# Shaping a minibinder against an F5/8 type C domain

The target was an F5/8 type C domain-containing protein from Streptosporangium canum.

Target sequence: MNKQELRVPVRVQEPPAKGPGDNVALGEQAFASSAHGNFPVCGGVDGNKDHAQWGTRTGWNDATPTIFPDSYGVRFPTPQRIDQVELLTIDSAGSPATRFGVKDWDVQVLTDGQWQTVAQVRGNTAGLVTSQFAATTAEAVQVVIYASNDARYSRIMELEVRGA

The starting design was a 71-residue minibinder: QELTFKSPEARIEYDRLDRIAERIDRRLQEIGEAGEAAEGNPEEQARYDAEFKALYAVEQAVFEQMDALLQ

Computed backbone of the complex, before any changes:
Amino acid sequence: MNKQELRVPVRVQEPPAKGPGDNVALGEQAFASSAHGNFPVCGGVDGNKDHAQWGTRTGWNDATPTIFPDSYGVRFPTPQRIDQVELLTIDSAGSPATRFGVKDWDVQVLTDGQWQTVAQVRGNTAGLVTSQFAATTAEAVQVVIYASNDARYSRIMELEVRGA
Amino acid sequence: QELTFKSPEARIEYDRLDRIAERIDRRLQEIGEAGEAAEGNPEEQARYDAEFKALYAVEQAVFEQMDALLQ
């Protein structure tokens, strides 16, 4: 439970059950290596993909500039069968992914209490990267980020995980 | 990480800007905390959000100046 739920609940009612094709990460409990001010941990799974709102309590920006690796993830209340992770990094005219986006990361799933790497992205300059992998039942998903294009922050607008 | 500078003077300027960036980073964290503490007061939160966004852009400009000193 993050401190946003302790002060003001971010989920006001139980959502419908999620299934194949759905974003199973949406609104679930996020975790991170660190989180900068105005980038609450839940900001990367809040469903807000509006780049104009970057820095206004949505998106995730780490709090350890120039220090890698960084990590960002989501824990499911029950294990989910998944086959795809979509990472939307910062990518706007004023903040293009080629300059400010995440560059190198591993996509990991937690199965039977152990992290497994299911995809690796290296040299990214795109705003949206889709990682497809053999369907697996996972307790959690994370990205472990080894570099960003400006070598300062790791920035995620939204992390989505697809039900299989 | 091993950095290579355009000159010894560039290294000195880089270190100066890095200290400025560190101070900005601490202020950004304070503004974020103040905005969180202002939960329930949307006008106050909006003012902190505007301040954060402006200072975040300043930090990015400082980083850009630092990058220009590297080889």

The site consisted mostly of target loops, including the stretches His36 to Phe39, Trp54 to Arg57 and Arg152 to Arg155, and faced two binder helices. All structures and effects on binding were computed, not measured. Each trial modified the best design so far, called the parent, and its substitutions were discarded unless noted.

## Trial 1

Phe52→Glu and Glu59→Val altered the binder's second helix. Phe52 had rested on target Gly37, Asn38 and Phe39, and Glu59 had hydrogen-bonded to target Tyr153. Predicted affinity fell sharply. No reliable binding arrangement emerged. Burying a charge in place of the ring was a plausible cause, though Val59 may have contributed.

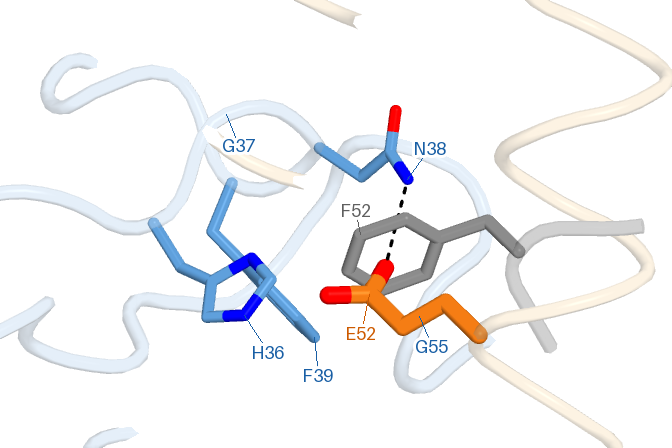
Phe52→Glu near target His36 to Phe39, with the old side chain gray, the new one orange and target residues blue. In every panel, a dashed line is a polar contact in that particular model; the text follows the consensus of the predictions, so the two can differ.

## Trial 2

Leu28→Ile and Gly32→Arg lay in the first helix, where Leu28 contacted target His36 and Gly32 grazed target Gly37 and Asn38. The modelled interaction got much weaker. The complex could not be placed confidently; arginine may have been too bulky so near the loop.

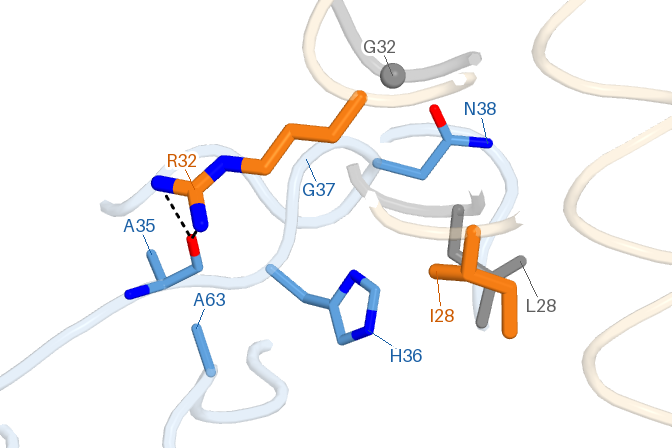
Gly32→Arg and Leu28→Ile beside target His36, Gly37 and Asn38.

## Trial 3

Glu64→Val replaced a second-helix residue that only brushed target Arg99. Predicted binding was improved, and the variant became the parent. Val64 packed against Arg99, suggesting that the arginine's hydrocarbon stem offered a useful nonpolar surface. Target Arg152 also exchanged binder Asp67 for new partners, Tyr14 and Asp18.

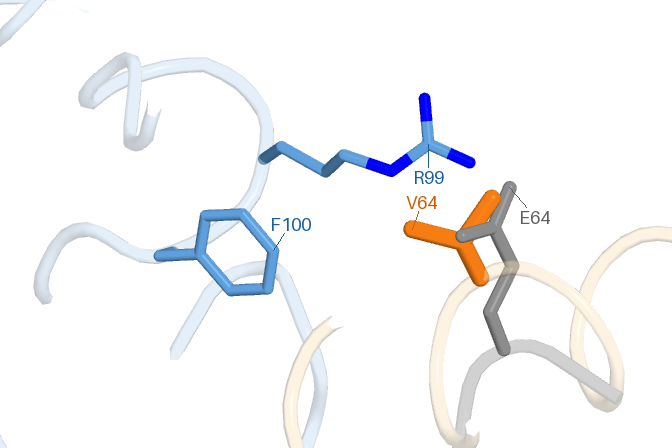
Glu64→Val with target Arg99 and Phe100.

## Trial 4

Gly32→Thr and Phe52→Thr came next. Gly32 had skimmed the target, while Phe52 covered its His36 to Phe39 and Gly55. The variant was predicted to bind far worse. Thr32 met target Gly37, but Thr52 reached only Asn38, probably being too small to replace the ring.

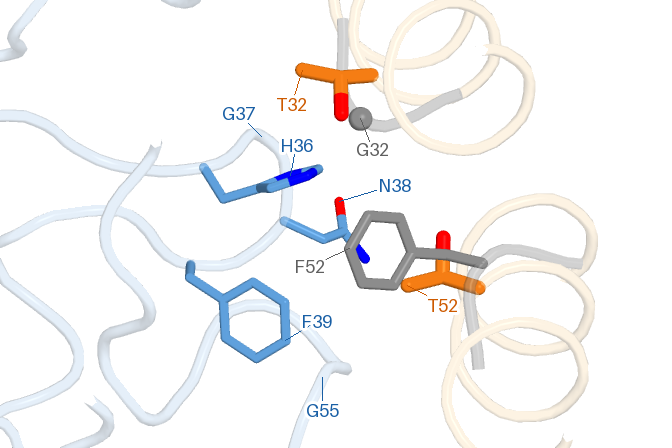
Phe52→Thr and Gly32→Thr against target His36 to Phe39 and Gly55.

## Trial 5

Gly35→Trp changed a first-helix residue at the fringe of target Arg57, and Gln60→Glu one that hydrogen-bonded to target Ser95 and touched Phe100. Predicted affinity decreased. Glu60 kept both contacts. Trp35 lay against Arg57, which gained binder Glu36 but lost Gln45 and Asp49, so the indole may have displaced better partners.

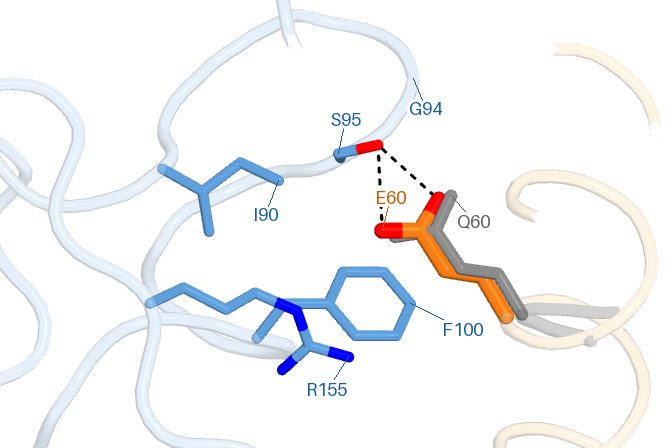
Gln60→Glu near target Ser95, Phe100 and Arg155.

## Trial 6

Leu28→Tyr replaced a contact with target His36, and Gly40→Asp a loop residue with no lasting target contact. Predicted binding was greatly reduced. Tyr28 still touched His36, but binder Asp25 lost its hydrogen bond there. Crowding by tyrosine, or loss of glycine's flexibility, could have been responsible.

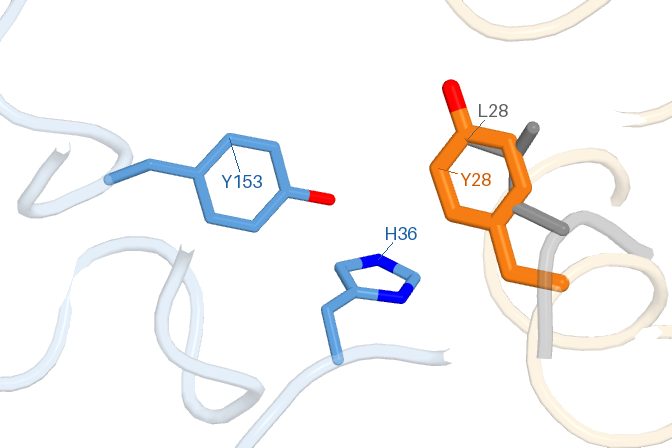
Leu28→Tyr with target His36 and Tyr153.

## Trial 7

Gln29→Tyr was paired with Phe63→Asn. Gln29 had touched target His36 and hydrogen-bonded to Gly37's backbone; Phe63 had leaned on target Arg152 and Tyr153. The modelled interaction got weaker. Tyr29 made only glancing contact, and Asn63 hydrogen-bonded to Arg152, apparently too little to repay the lost packing.

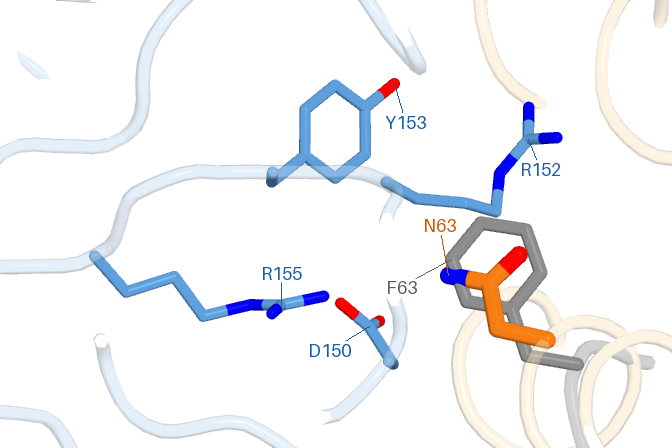
Phe63→Asn near target Arg152 and Tyr153.

## Trial 8

Lys53→Phe removed a hydrogen bond to the backbone of target Ala52, and Phe63→Glu removed the ring against target Arg152 and Tyr153. Predicted affinity fell steeply. Phe53 settled on target Gly55 and Thr56. Glu63 formed a salt bridge with Arg152 but sat near target Asp150, where repulsion may have compounded the ring's loss.

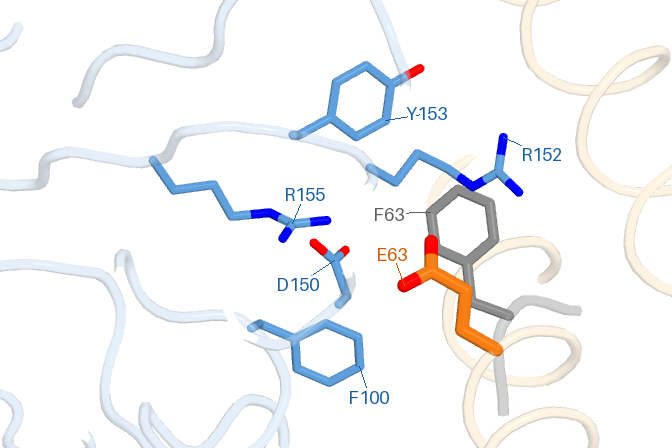
Phe63→Glu among target Asp150, Arg152 and Tyr153.

## Trial 9

Asp49→Gln and Val64→Leu were combined. Asp49 had engaged target Asn38, Thr56 and, through a salt bridge, Arg57; Val64 had touched target Arg99. The design was predicted to bind worse. Leu64 additionally reached target Phe100, but neutral Gln49 kept only the Asn38 hydrogen bond, making the missing charge a likely cause.

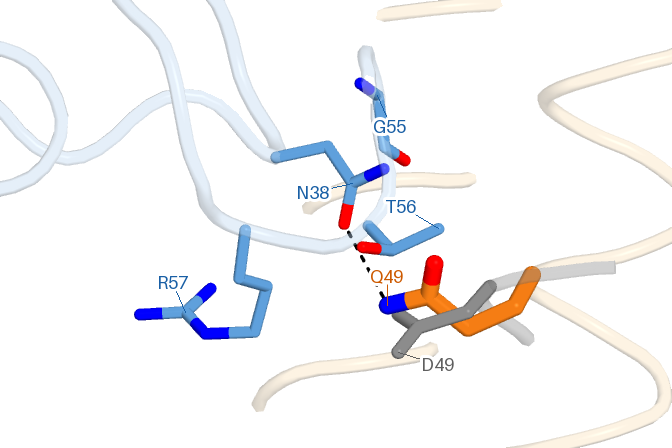
Asp49→Gln with target Asn38, Thr56 and Arg57.

## Trial 10

Gln60→Asn shortened the side chain that hydrogen-bonded to target Ser95 and contacted Phe100. Predicted binding was reduced. Asn60 retained Phe100 but lost Ser95, presumably for lack of reach.

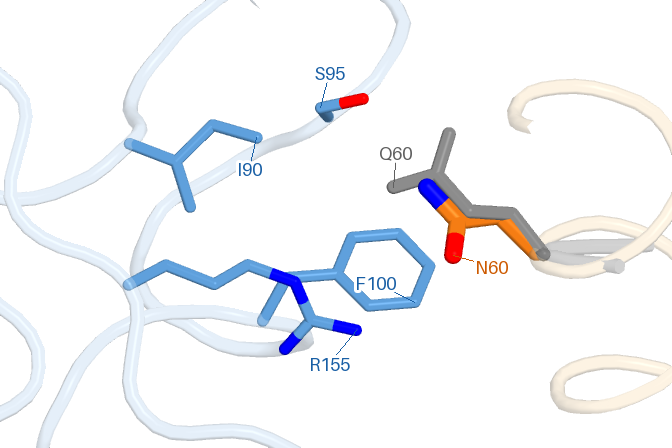
Gln60→Asn near target Ser95 and Phe100.

## Trial 11

Tyr56→His changed a second-helix residue that packed against target Phe39 and Trp54 and hydrogen-bonded to Trp54, Asn61 and Arg155. Predicted affinity dropped greatly. His56 scarcely reached Trp54. This lone substitution suggested that the site needed tyrosine's long ring and terminal hydroxyl.

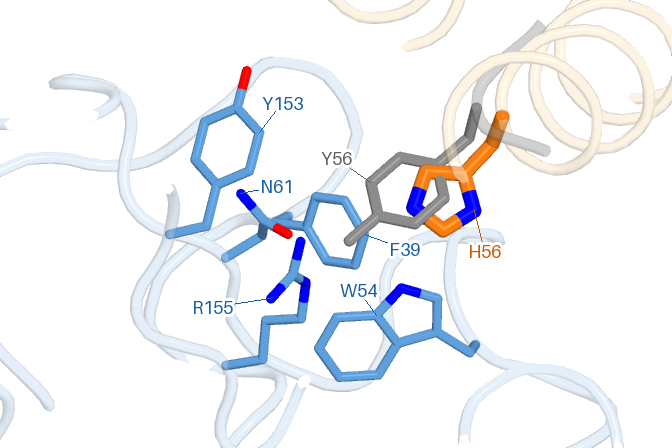
Tyr56→His among target Phe39, Trp54, Asn61 and Arg155.

## Trial 12

Asp25→Thr, Gln45→Tyr and Tyr56→Trp spanned both helices. Asp25 had hydrogen-bonded to target His36 and Tyr153, Gln45 had touched target Arg57, and Tyr56 held the network just described. The modelled interaction became far weaker. No dependable complex was obtained. Tryptophan's bulk and missing hydroxyl were plausible culprits, but any of the three could have mattered.

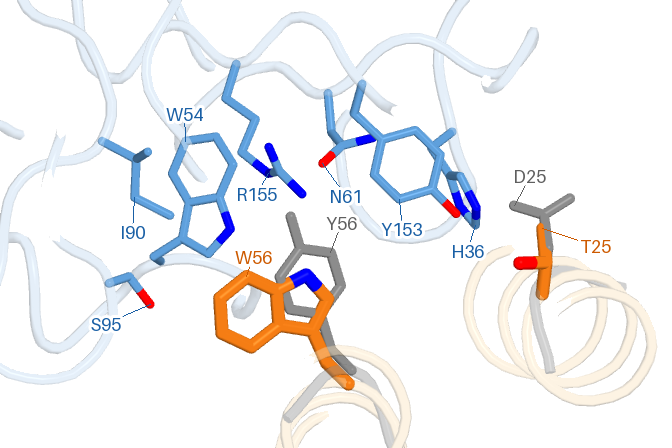
Tyr56→Trp and Asp25→Thr, overlaid on the parent's pose, with target His36, Trp54, Tyr153 and Arg155.

## Trial 13

Asp49→Glu lengthened the partner of target Asn38, Thr56 and Arg57, while Met66→Lys replaced a second-helix contact with target Arg152. Predicted affinity decreased markedly. Glu49 merely touched Arg57, without a salt bridge, and Lys66 brought positive charge near Arg152. Both poor geometry and repulsion probably counted.

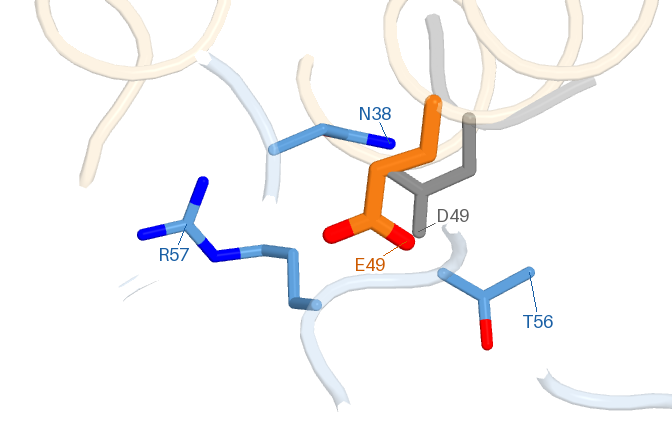
Asp49→Glu with target Asn38, Thr56 and Arg57.

## Trial 14

Glu39→Ala trimmed a binder loop residue that had no consistent target partner. Predicted binding was essentially unchanged, and the parent was kept. Ala39 found no partner either, as expected away from the interface.

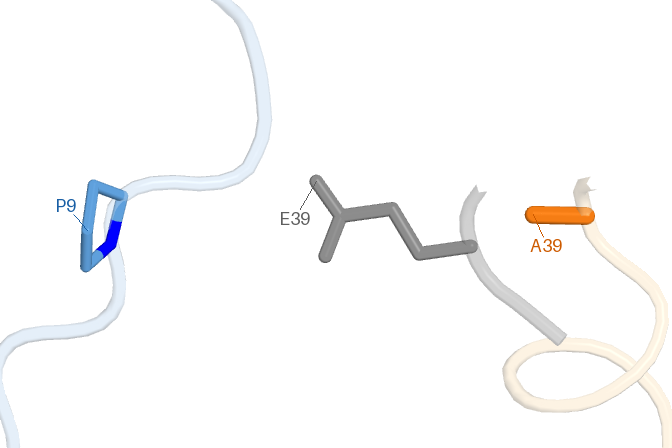
Glu39→Ala with target Pro9.

## Trial 15

Glu36→Asp shortened a first-helix residue that grazed target Arg57, and Val64→Gly removed the side chain against target Arg99. The variant was predicted to bind much worse. Asp36 gained a salt bridge to Arg57, but Gly64 lost contact. Glycine, which also destabilizes helices, was the likelier liability.

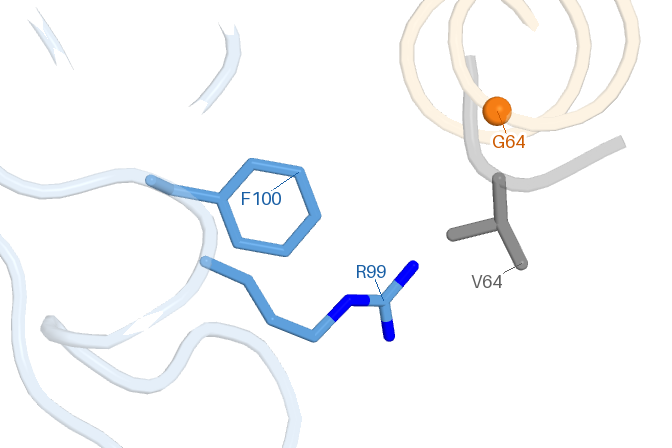
Val64→Gly near target Arg99 and Phe100.

## Trial 16

Gln29→Met, Glu36→Asp and Glu44→Leu were made together. Gln29 had engaged target His36 and Gly37, Glu36 had brushed target Arg57, and Glu44 had no regular contact. Predicted affinity rose, giving a new parent. Met29 kept the His36 packing without the Gly37 hydrogen bond, Leu44 stayed clear, and Asp36 again bridged to Arg57. That ion pair may have helped, but no substitution was tested alone.

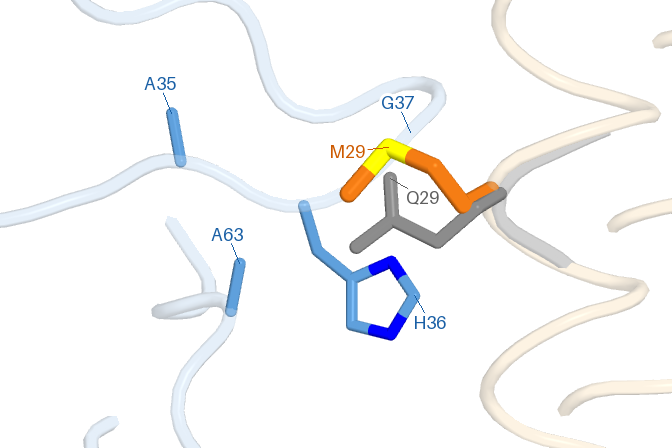
Gln29→Met beside target His36 and Gly37.

## Trial 17

Ala54→Arg changed a second-helix position out of contact with the target, and Met66→Gln one lying against target Arg152. The modelled interaction got stronger, and both were carried forward. Gln66 hydrogen-bonded to Arg152, a natural pairing for a neutral amide. Arg54 made no steady contact, though an indirect contribution remained possible.

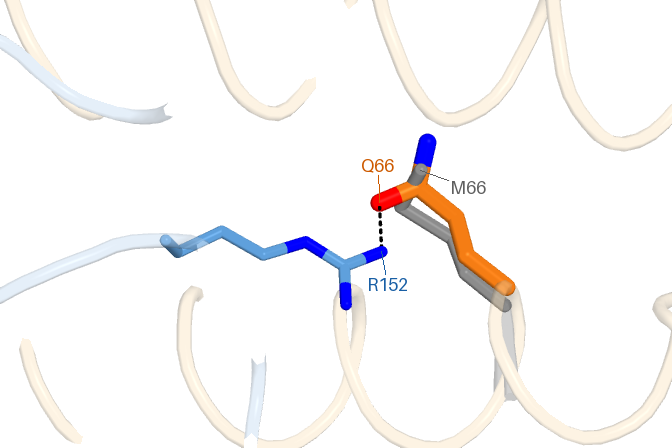
Met66→Gln with target Arg152.

## Trial 18

Gln45→Glu, Phe52→Lys and Val64→Ile replaced contacts with, respectively, target Arg57, the loop around Asn38, and Arg99. Predicted binding was severely reduced. No trustworthy arrangement was found. As in trials 1 and 4, losing the Phe52 ring was a leading suspect.

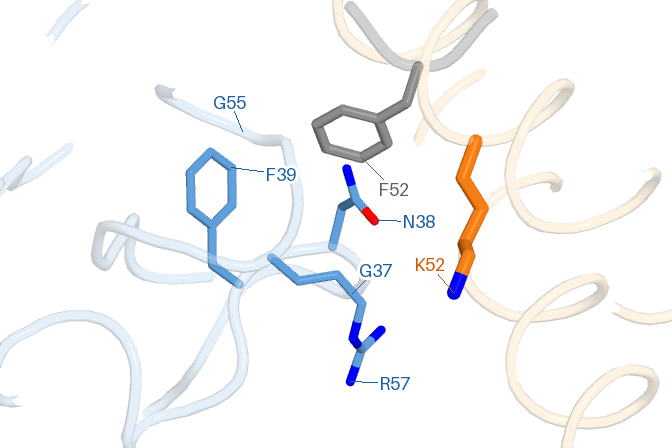
Phe52→Lys near target Gly37, Asn38, Phe39 and Gly55.

## Trial 19

Glu51→Gln, Glu59→Ile and Gln60→Asn all lay in the second helix. Glu51 had no stable contact, Glu59 bonded to target Tyr153, and Gln60 engaged target Ser95 and Phe100. Predicted affinity stayed about level, so the parent remained. Gln51 stayed unengaged, Ile59 packed against Tyr153, and Asn60 now hydrogen-bonded to target Arg155, perhaps offsetting the cost seen in trial 10.

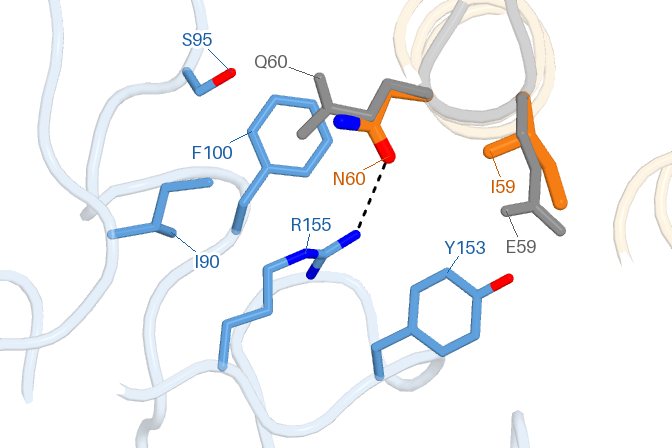
Gln60→Asn and Glu59→Ile with target Ser95, Phe100, Tyr153 and Arg155.

## What the predictions favored

The best design came from trial 17 and was predicted to bind far better than the start. It carried Gln29→Met, Glu36→Asp, Glu44→Leu, Ala54→Arg, Glu64→Val and Met66→Gln.

Final sequence: QELTFKSPEARIEYDRLDRIAERIDRRLMEIGEAGDAAEGNPELQARYDAEFKRLYAVEQAVFVQQDALLQ

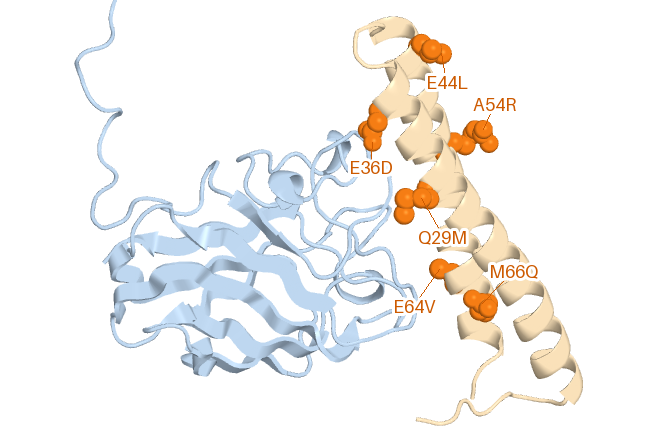
The final complex, with the target pale blue, the binder pale orange and side chains differing from the start as orange spheres.

The predictions favored an aromatic core on the binder: Tyr56 bonding to target Trp54, Asn61 and Arg155, Phe52 covering target Gly37 to Phe39, and Phe63 against target Arg152 and Tyr153. Around it, they favored short acids at binder positions 36 and 49 for target Arg57, valine at 64 for target Arg99, and glutamines at 60 and 66 for target Ser95 and Arg152. Binder Asp25, Leu28 and Met29 held target His36. Single substitutions supported Tyr56, Gln60 and Val64 directly; the rest was inferred from combinations and contacts.

Changes to avoid on the binder, by the same predictions, included small or charged replacements for the aromatic core, added bulk at 28, 32 or 35, glycine at 64, an acid near target Asp150, and a positive charge beside target Arg152.